A binder to this site on a cystatin-like fold lipoprotein had to meet a mixed surface: an exposed strand, a few nonpolar side chains, and loops in which acidic and basic residues lay close together. Structures and outcomes alike came from a predictive model, so effects on binding are presumably reasonable estimates, not measurements.

Target sequence: MKKWLVLVLLGALALGACSPSYDQEIEEVIEKENKSLQEPGVKKDIETLEREDAQIAVYEDGKYIKIAYMIRSDHEADSLYESSDNGYEINASNDLKKQLNSMEPDYTENMEDS

Starting nanobody sequence: QVQLQESGGGLVQAGGSLRLSCAASGRSISTFGMGWFRQAPGKEREFVATVNADGGMTVYADFVKGRFTLSRDNAKNMVYLQMNSLKPEDTAVYYCGASESPNPVDDEDDVDYWGQGTQVTVSS

This is the structural model for those sequences.
């Protein structure tokens, strides 16, 4: 029995079946967005944002994460996060938002338009 | 007191683009929720887009469908609305609104200060 063949098959499946995983990064961004949603006076129809309800795009190997979601039935919110030494933080740069609109994301999830 | 002045409106053909500006004076808008509303002839004023005070959350009306981008520059006391892929249905007077609350302002009843409006006309 060749242990080497088993490792090659697992390696091939990992390469063929997996896109880069950003699960931890996305969960952090969703958590931080939920803290913003819980601020007093924020108008919303949702109690919490669930990951499955957010459109998510990851850029530059996790450096930037954009999310968009229906905060109310007829209103869509979006937010941009940037990775730093202290985790993800909101980034409001207009230049960065324009820049990302012309880039191909590394990973997307729940996107409705392509 | 805050004074708001819109600019950048005009006549454009369908499919064209315009960039609206809202200049604030009197006070810094850095702690204010800011928004754009519009009113077409014979219709009620309707929400278009809003952004919270630090710029981290932007909210759009569903009819925008990715065509408009709201931004703010607190250092310049400015708010902008980039409007792309304009349609004749976008013809309206566009108003900048400010709320003393830092939250996104998507309800005109929560607006504390209004600009005078700028006309946008999209011809077919």
């Amino acid at each position: 029995m060749k242990k080497w063949l088993v490792l090659v098959l697992l390696g091939a499946l990992a390469l063929g079946a997996c896109s880069p995983s950003y699960d931890q990064e996305i969960e952090e961004v969703i958590e931080k967005e939920n803290k913003s949603l819980q601020e007093p006076g924020v108008k919303k129809d949702i109690e919490t944002l669930e990951r499955e309800d957010a459109q998510i795009a990851v850029y530059e190997d996790g450096k930037y994460i954009k999310i968009a979601y229906m905060i109310r039935s007829d209103h869509e919110a979006d937010s941009l996060y940037e990775s730093s030494d202290n985790g993800y933080e909101i980034n409001a740069s207009n230049d960065l938002k324009k820049q990302l609109n012309s880039m191909e994301p590394d990973y997307t999830e729940n996107m409705e338009d392509s | 007191q805050v004074q708001l002045q819109e600019s950048g409106g005009g006549l454009v053909q369908a499919g064209g683009s315009l960039r609206l500006s809202c200049a604030a004076s009197g006070r810094s808008i850095s702690t204010f929720g800011m928004g754009w509303f519009r009113q077409a002839p014979g219709k009620e004023r309707e929400f278009v887009a809003t952004v919270n005070a630090d710029g981290g959350m932007t909210v759009y009306a569903d009819f925008v469908k990715g065509r408009f981008t709201l931004s703010r520059d607190n250092a310049k006391n400015m708010v902008y609305l980039q409007m792309n892929s304009l349609k004749p249905e976008d013809t309206a007077v566009y108003y900048c609104g400010a709320s003393e609350s830092p939250n996104p302002v998507d309800d005109e009843d929560d607006v504390d200060y209004w600009g005078q409006g700028t006309q946008v006309t999209v011809s077919s």

Numbering is sequential along each chain, and all mutations were in the binder. Initially, binder Thr58, Tyr60 and Asp62 paired backbone to backbone with target Asp78, Glu76 and Asp74, while CDR3 reached target Pro40, Gly41, Lys43, Arg72 and His75. Each step was compared with the reference, the best design up to that point.

In step 1, Val59Arg was predicted to be a far weaker binder than the reference. This CDR2 valine had packed against target Ile71, His75 and Ala77, and the variant could not be placed reliably. A long, charged side chain probably suited this compact, largely nonpolar patch poorly.

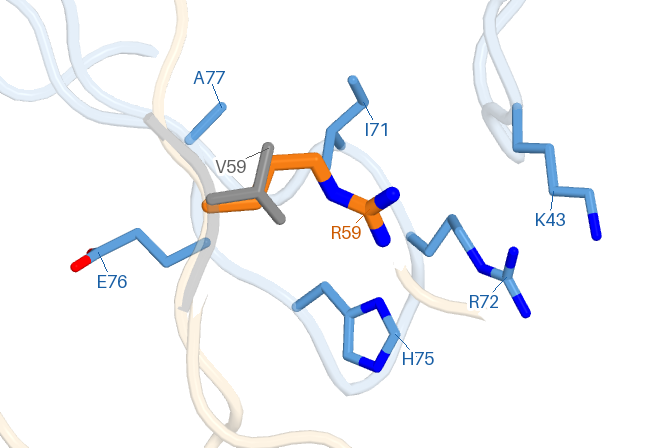
Val59Arg laid onto the earlier pose near target Ile71, His75 and Ala77, with the old side chain gray, the new one orange and target residues blue. These views use one predicted model apiece and draw its polar contacts as dashes; the discussion ignores those that don't recur across predictions.

With Gly56Glu, in step 2, predicted binding worsened sharply. The CDR2 glycine had only grazed target Asp78, Ser79, Leu80, Ile90 and Ala92, and no dependable complex emerged with glutamate. Crowding, or a backbone shape accessible mainly to glycine, could account for this.

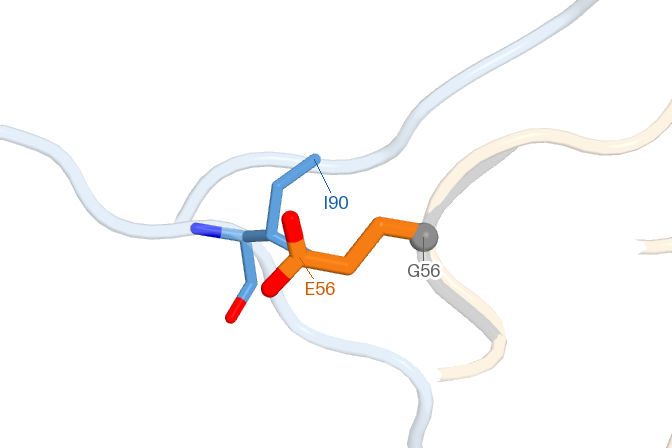
Gly56Glu laid onto the earlier pose beside target Ile90.

For step 3, Gly56Arg + Asp106Tyr + Asp107Ser, the computed binding outlook was negative. In CDR3, Asp106 had formed a salt bridge with target Arg72 and a hydrogen bond with target His75, while Asp107 had paired with target Lys43. The new pose was uncertain, and removal of these charges could not be separated from loss of the glycine.

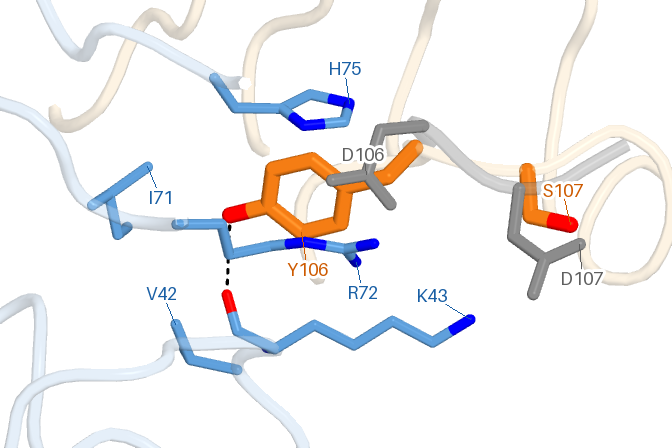
Asp106Tyr + Asp107Ser with target Lys43, Arg72 and His75.

Introducing Asn103Leu in step 4 left predicted binding about intact. The CDR3 asparagine had hydrogen-bonded to the backbone of target Pro40 and Gly41, whereas leucine kept only the packing on Gly41. Binder Arg72 also lost a backbone hydrogen bond to target Asn94. These polar contacts were apparently dispensable.

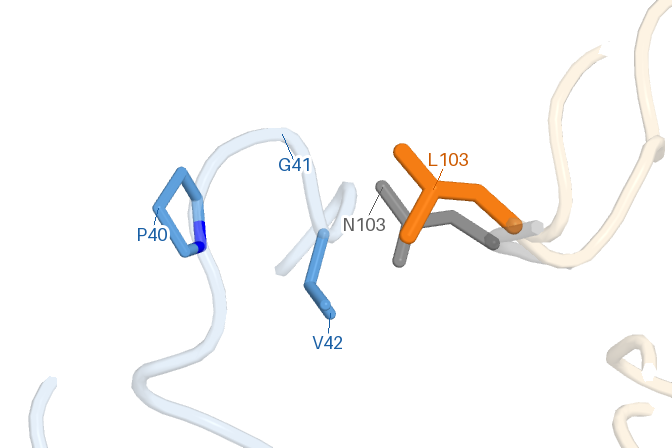
Asn103Leu with target Pro40, Gly41 and Val42.

Adding Asn103Phe in step 5 was expected to make binding tighter. The ring lay against target Glu39, Gly41 and Val42, and framework Ser71 of the binder gained a hydrogen bond to target Asn94. Covering more of the loop than leucine had may explain the gain. This variant became the reference.

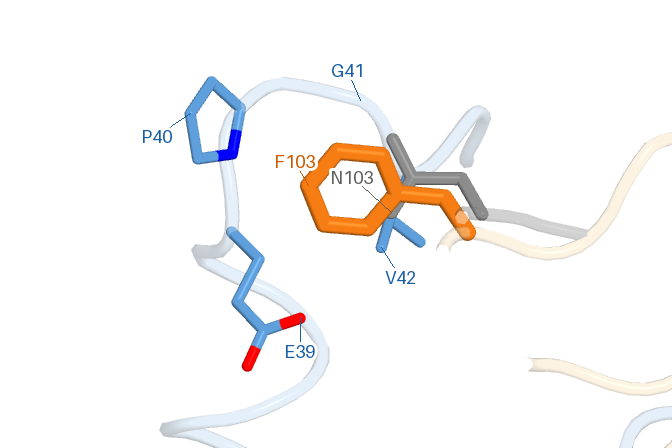
Asn103Phe with target Glu39, Gly41 and Val42.

Thr58Pro, in step 6, was modelled as a much weaker binder. The CDR2 threonine had paired its backbone with target Asp78, and the variant's placement was unresolved. Proline lacks an amide hydrogen and restricts the backbone, so it probably disrupted the strand pairing.

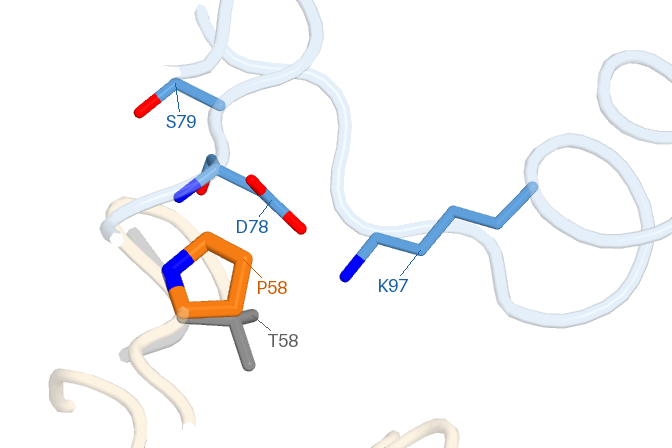
Thr58Pro laid onto the earlier pose near target Asp78, Ser79 and Lys97.

Predicted binding with Gly56Ser, in step 7, worsened greatly. In the reference, the glycine backbone hydrogen-bonded to target Ser79; with serine, no credible arrangement was found. That even a small, neutral side chain was disfavored suggested a need for glycine itself.

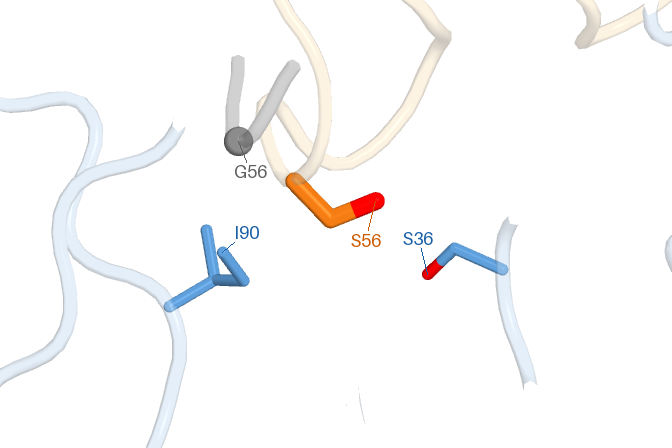
Gly56Ser with target Ser36 and Ile90.

The computed outlook for step 8, Ser101Gln + Phe103Gly + Pro104Ile, was positive. In CDR3, Gln101 packed on target Pro40 and Gly41, where serine had made no lasting contact. Gly103 traded the ring's packing for a backbone hydrogen bond with target Pro40. Ile104 rested on target Val42 and Ile71, whereas proline had only brushed Val42.

Elsewhere, binder Asn52 gained a hydrogen bond to target Glu39, binder Met57 met target Ser36, and binder Asp54 came near the like charge of target Glu39. The hydrogen bond from binder Ser71 was lost. The loop seemed to fit better overall, although no single mutation could be credited, and all three were carried forward.

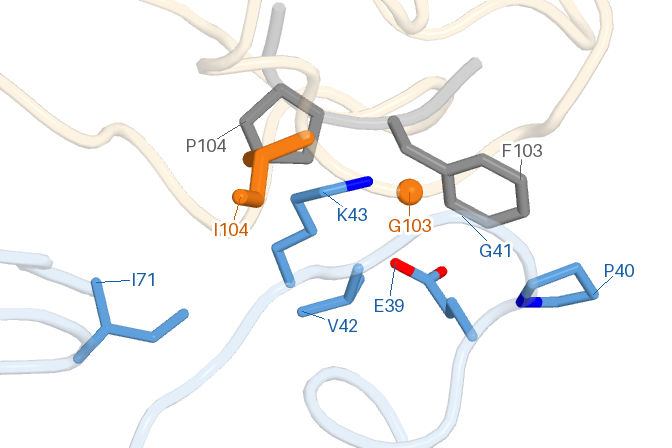
Phe103Gly + Pro104Ile with target Pro40, Val42 and Ile71.

Introducing Gly55Met + Val59Asn + Asp106Tyr in step 9 lowered predicted binding severely. The mutations enlarged a CDR2 glycine that skimmed target Ala92, put a polar group at the patch around target Ile71, and removed the charge facing target Arg72. Without a trustworthy pose, their shares were unknown.

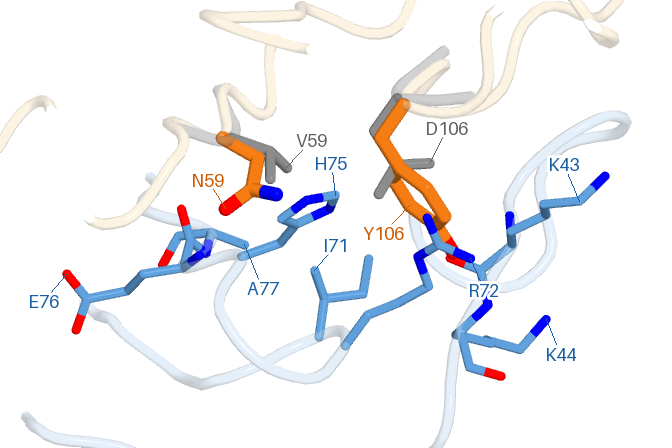
Asp106Tyr + Val59Asn laid onto the earlier pose near target Ile71, Arg72, His75 and Ala77.

Adding Asp110Glu in step 10 was expected to make binding weaker. The longer CDR3 side chain kept the salt bridge with target Lys43 and also packed against it, so the contacts did not explain the decline.

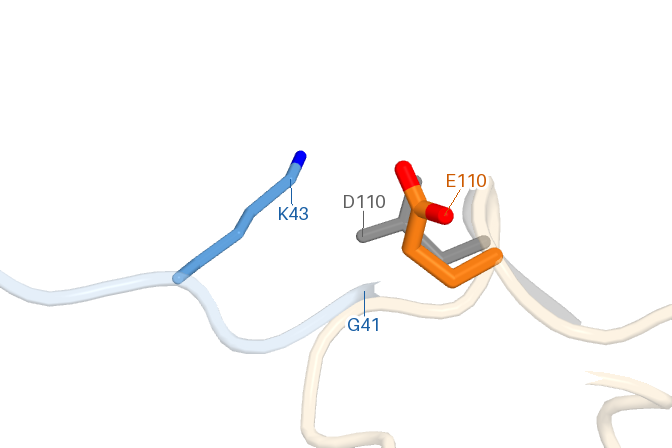
Asp110Glu with target Gly41 and Lys43.

In step 11, Gln101Asp + Ile104Ala + Asp106Phe gave a weaker predicted binder. Asp101 scarcely reached target Gly41, Ala104 no longer covered target Val42 and Ile71, and Phe106 held neither Arg72 nor His75 of the target. Binder Asn52 also lost its bond to target Glu39. This broad withdrawal from the target plausibly accounted for the result.

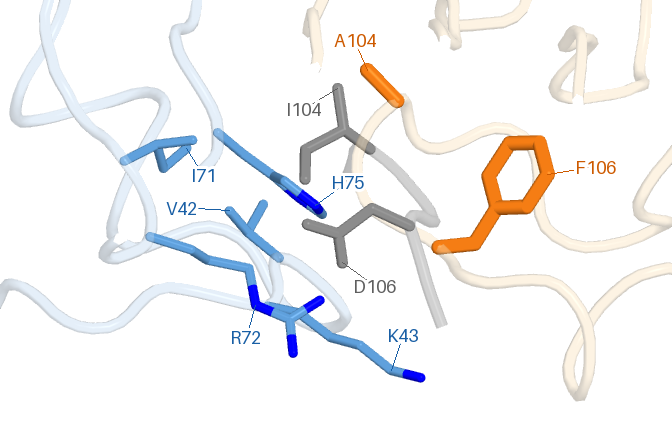
Asp106Phe + Ile104Ala with target Val42, Ile71, Arg72 and His75.

Modelled binding with Met57Ile, in step 12, worsened. The CDR2 methionine had touched target Ser36, Leu37 and Ala77. Isoleucine kept Ser36 and reached Val42 but lost the other two, and binder Val59 left target Glu76. A flexible, unbranched chain probably fitted better between the target's helix and strand.

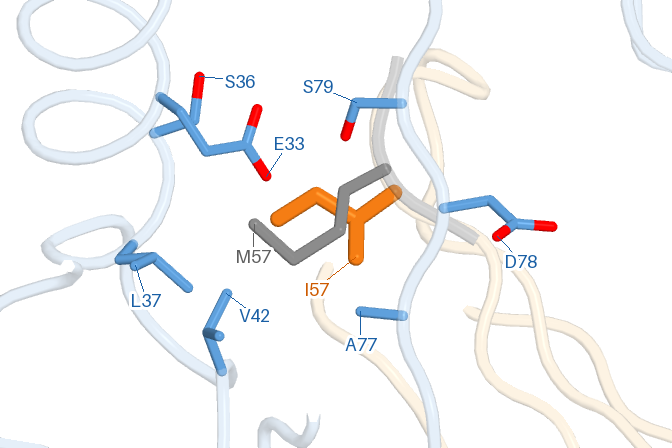
Met57Ile with target Ser36, Leu37, Val42 and Ala77.

For Asp106Asn, in step 13, the computed outlook was roughly neutral. Asparagine gave up the salt bridge with target Arg72, kept the hydrogen bond to target His75, and added one to the backbone of target Lys43. Binder Asn52 and Asp54 both lost contact with target Glu39. The charge at 106 thus appeared replaceable, but the reference was retained.

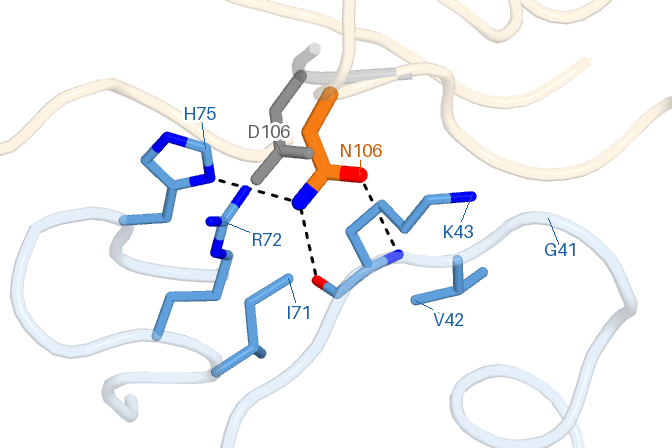
Asp106Asn with target Lys43, Arg72 and His75.

Introducing Thr58Ser + Asp107Ser + Asp110Glu in step 14 lowered predicted binding greatly. Ser58 preserved the pairing with target Asp78. At target Lys43, Ser107 formed a hydrogen bond where aspartate had packed, and Glu110 packed without a salt bridge. Binder Thr69 also left target Asn94. Losing the charge pair may have contributed, although Asp110Glu alone had been unfavorable even with it present.

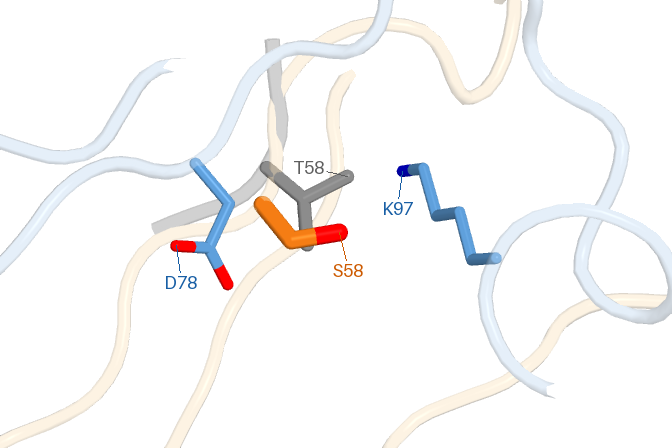
Thr58Ser with target Asp78 and Lys97.

Adding Asp54Asn in step 15 was expected to make binding tighter. The CDR2 aspartate had lain near the negative charge of target Glu39, while asparagine only lightly touched target Glu39, Ile90 and Ala92. With no new bond formed, relief of repulsion was the likely cause. This variant became the reference.

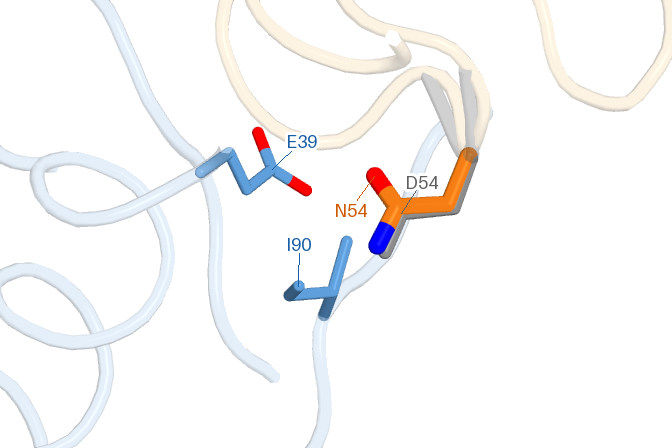
Asp54Asn with target Glu39 and Ile90.

In step 16, Val59Ile + Gly103Thr + Asp106Leu was predicted to be about as effective a binder as the reference. Ile59 kept the packing on target Ile71, His75 and Ala77, and Thr103 hydrogen-bonded to target Glu39 instead of Pro40. Leu106 exchanged the salt bridge for packing on target Lys43, Lys44, Ile71, Arg72 and His75, with backbone hydrogen bonds to the last two. Binder Asn52, Gly56 and Met57 lost contacts with target Glu39, Ser79 and Ser36, respectively, perhaps offsetting the gains in CDR3. The mutations were not kept.

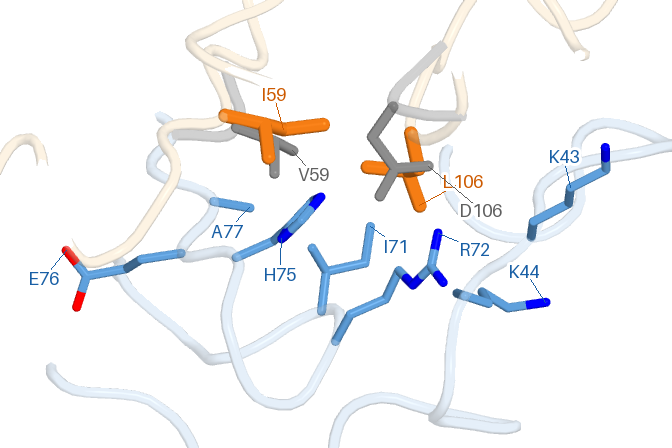
Asp106Leu + Val59Ile with target Lys43, Lys44, Ile71, Arg72, His75 and Ala77.

The best design overall came from step 15 and carried Asp54Asn + Ser101Gln + Asn103Gly + Pro104Ile. It had a confidently modelled interface and was predicted to bind far better than the starting nanobody.

Final sequence: QVQLQESGGGLVQAGGSLRLSCAASGRSISTFGMGWFRQAPGKEREFVATVNANGGMTVYADFVKGRFTLSRDNAKNMVYLQMNSLKPEDTAVYYCGASEQPGIVDDEDDVDYWGQGTQVTVSS

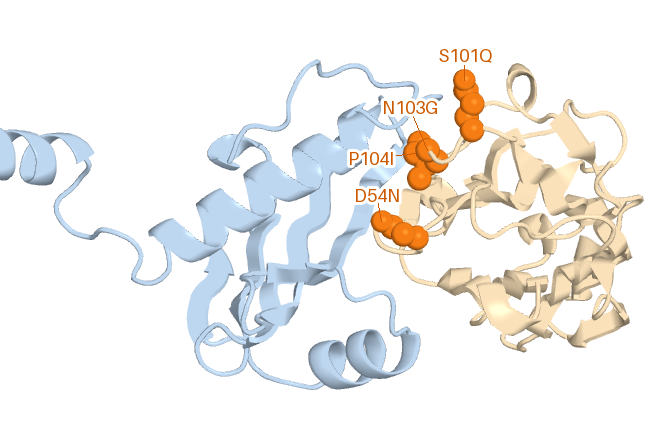
The final complex, with the target pale blue, the binder pale orange and side chains that differ from the start as orange spheres.

Overall, the predictions favored a binder whose backbone at 58, 60 and 62 paired with the target strand, supported by glycine at 56, methionine at 57 and a compact nonpolar residue at 59. They favored neutral asparagine over aspartate at 54, near target Glu39, and aspartate at 110, facing target Lys43. In CDR3, Gln101, Gly103 and Ile104 were favored as a set covering target Pro40 to Val42 and Ile71, while 103 and 106 accepted varied chemistry. The predictions argued against a side chain at 56, proline at 58, arginine at 59, isoleucine at 57 and glutamate at 110. Aromatic residues at 106 appeared only in unfavorable combinations, so their own effect remained uncertain.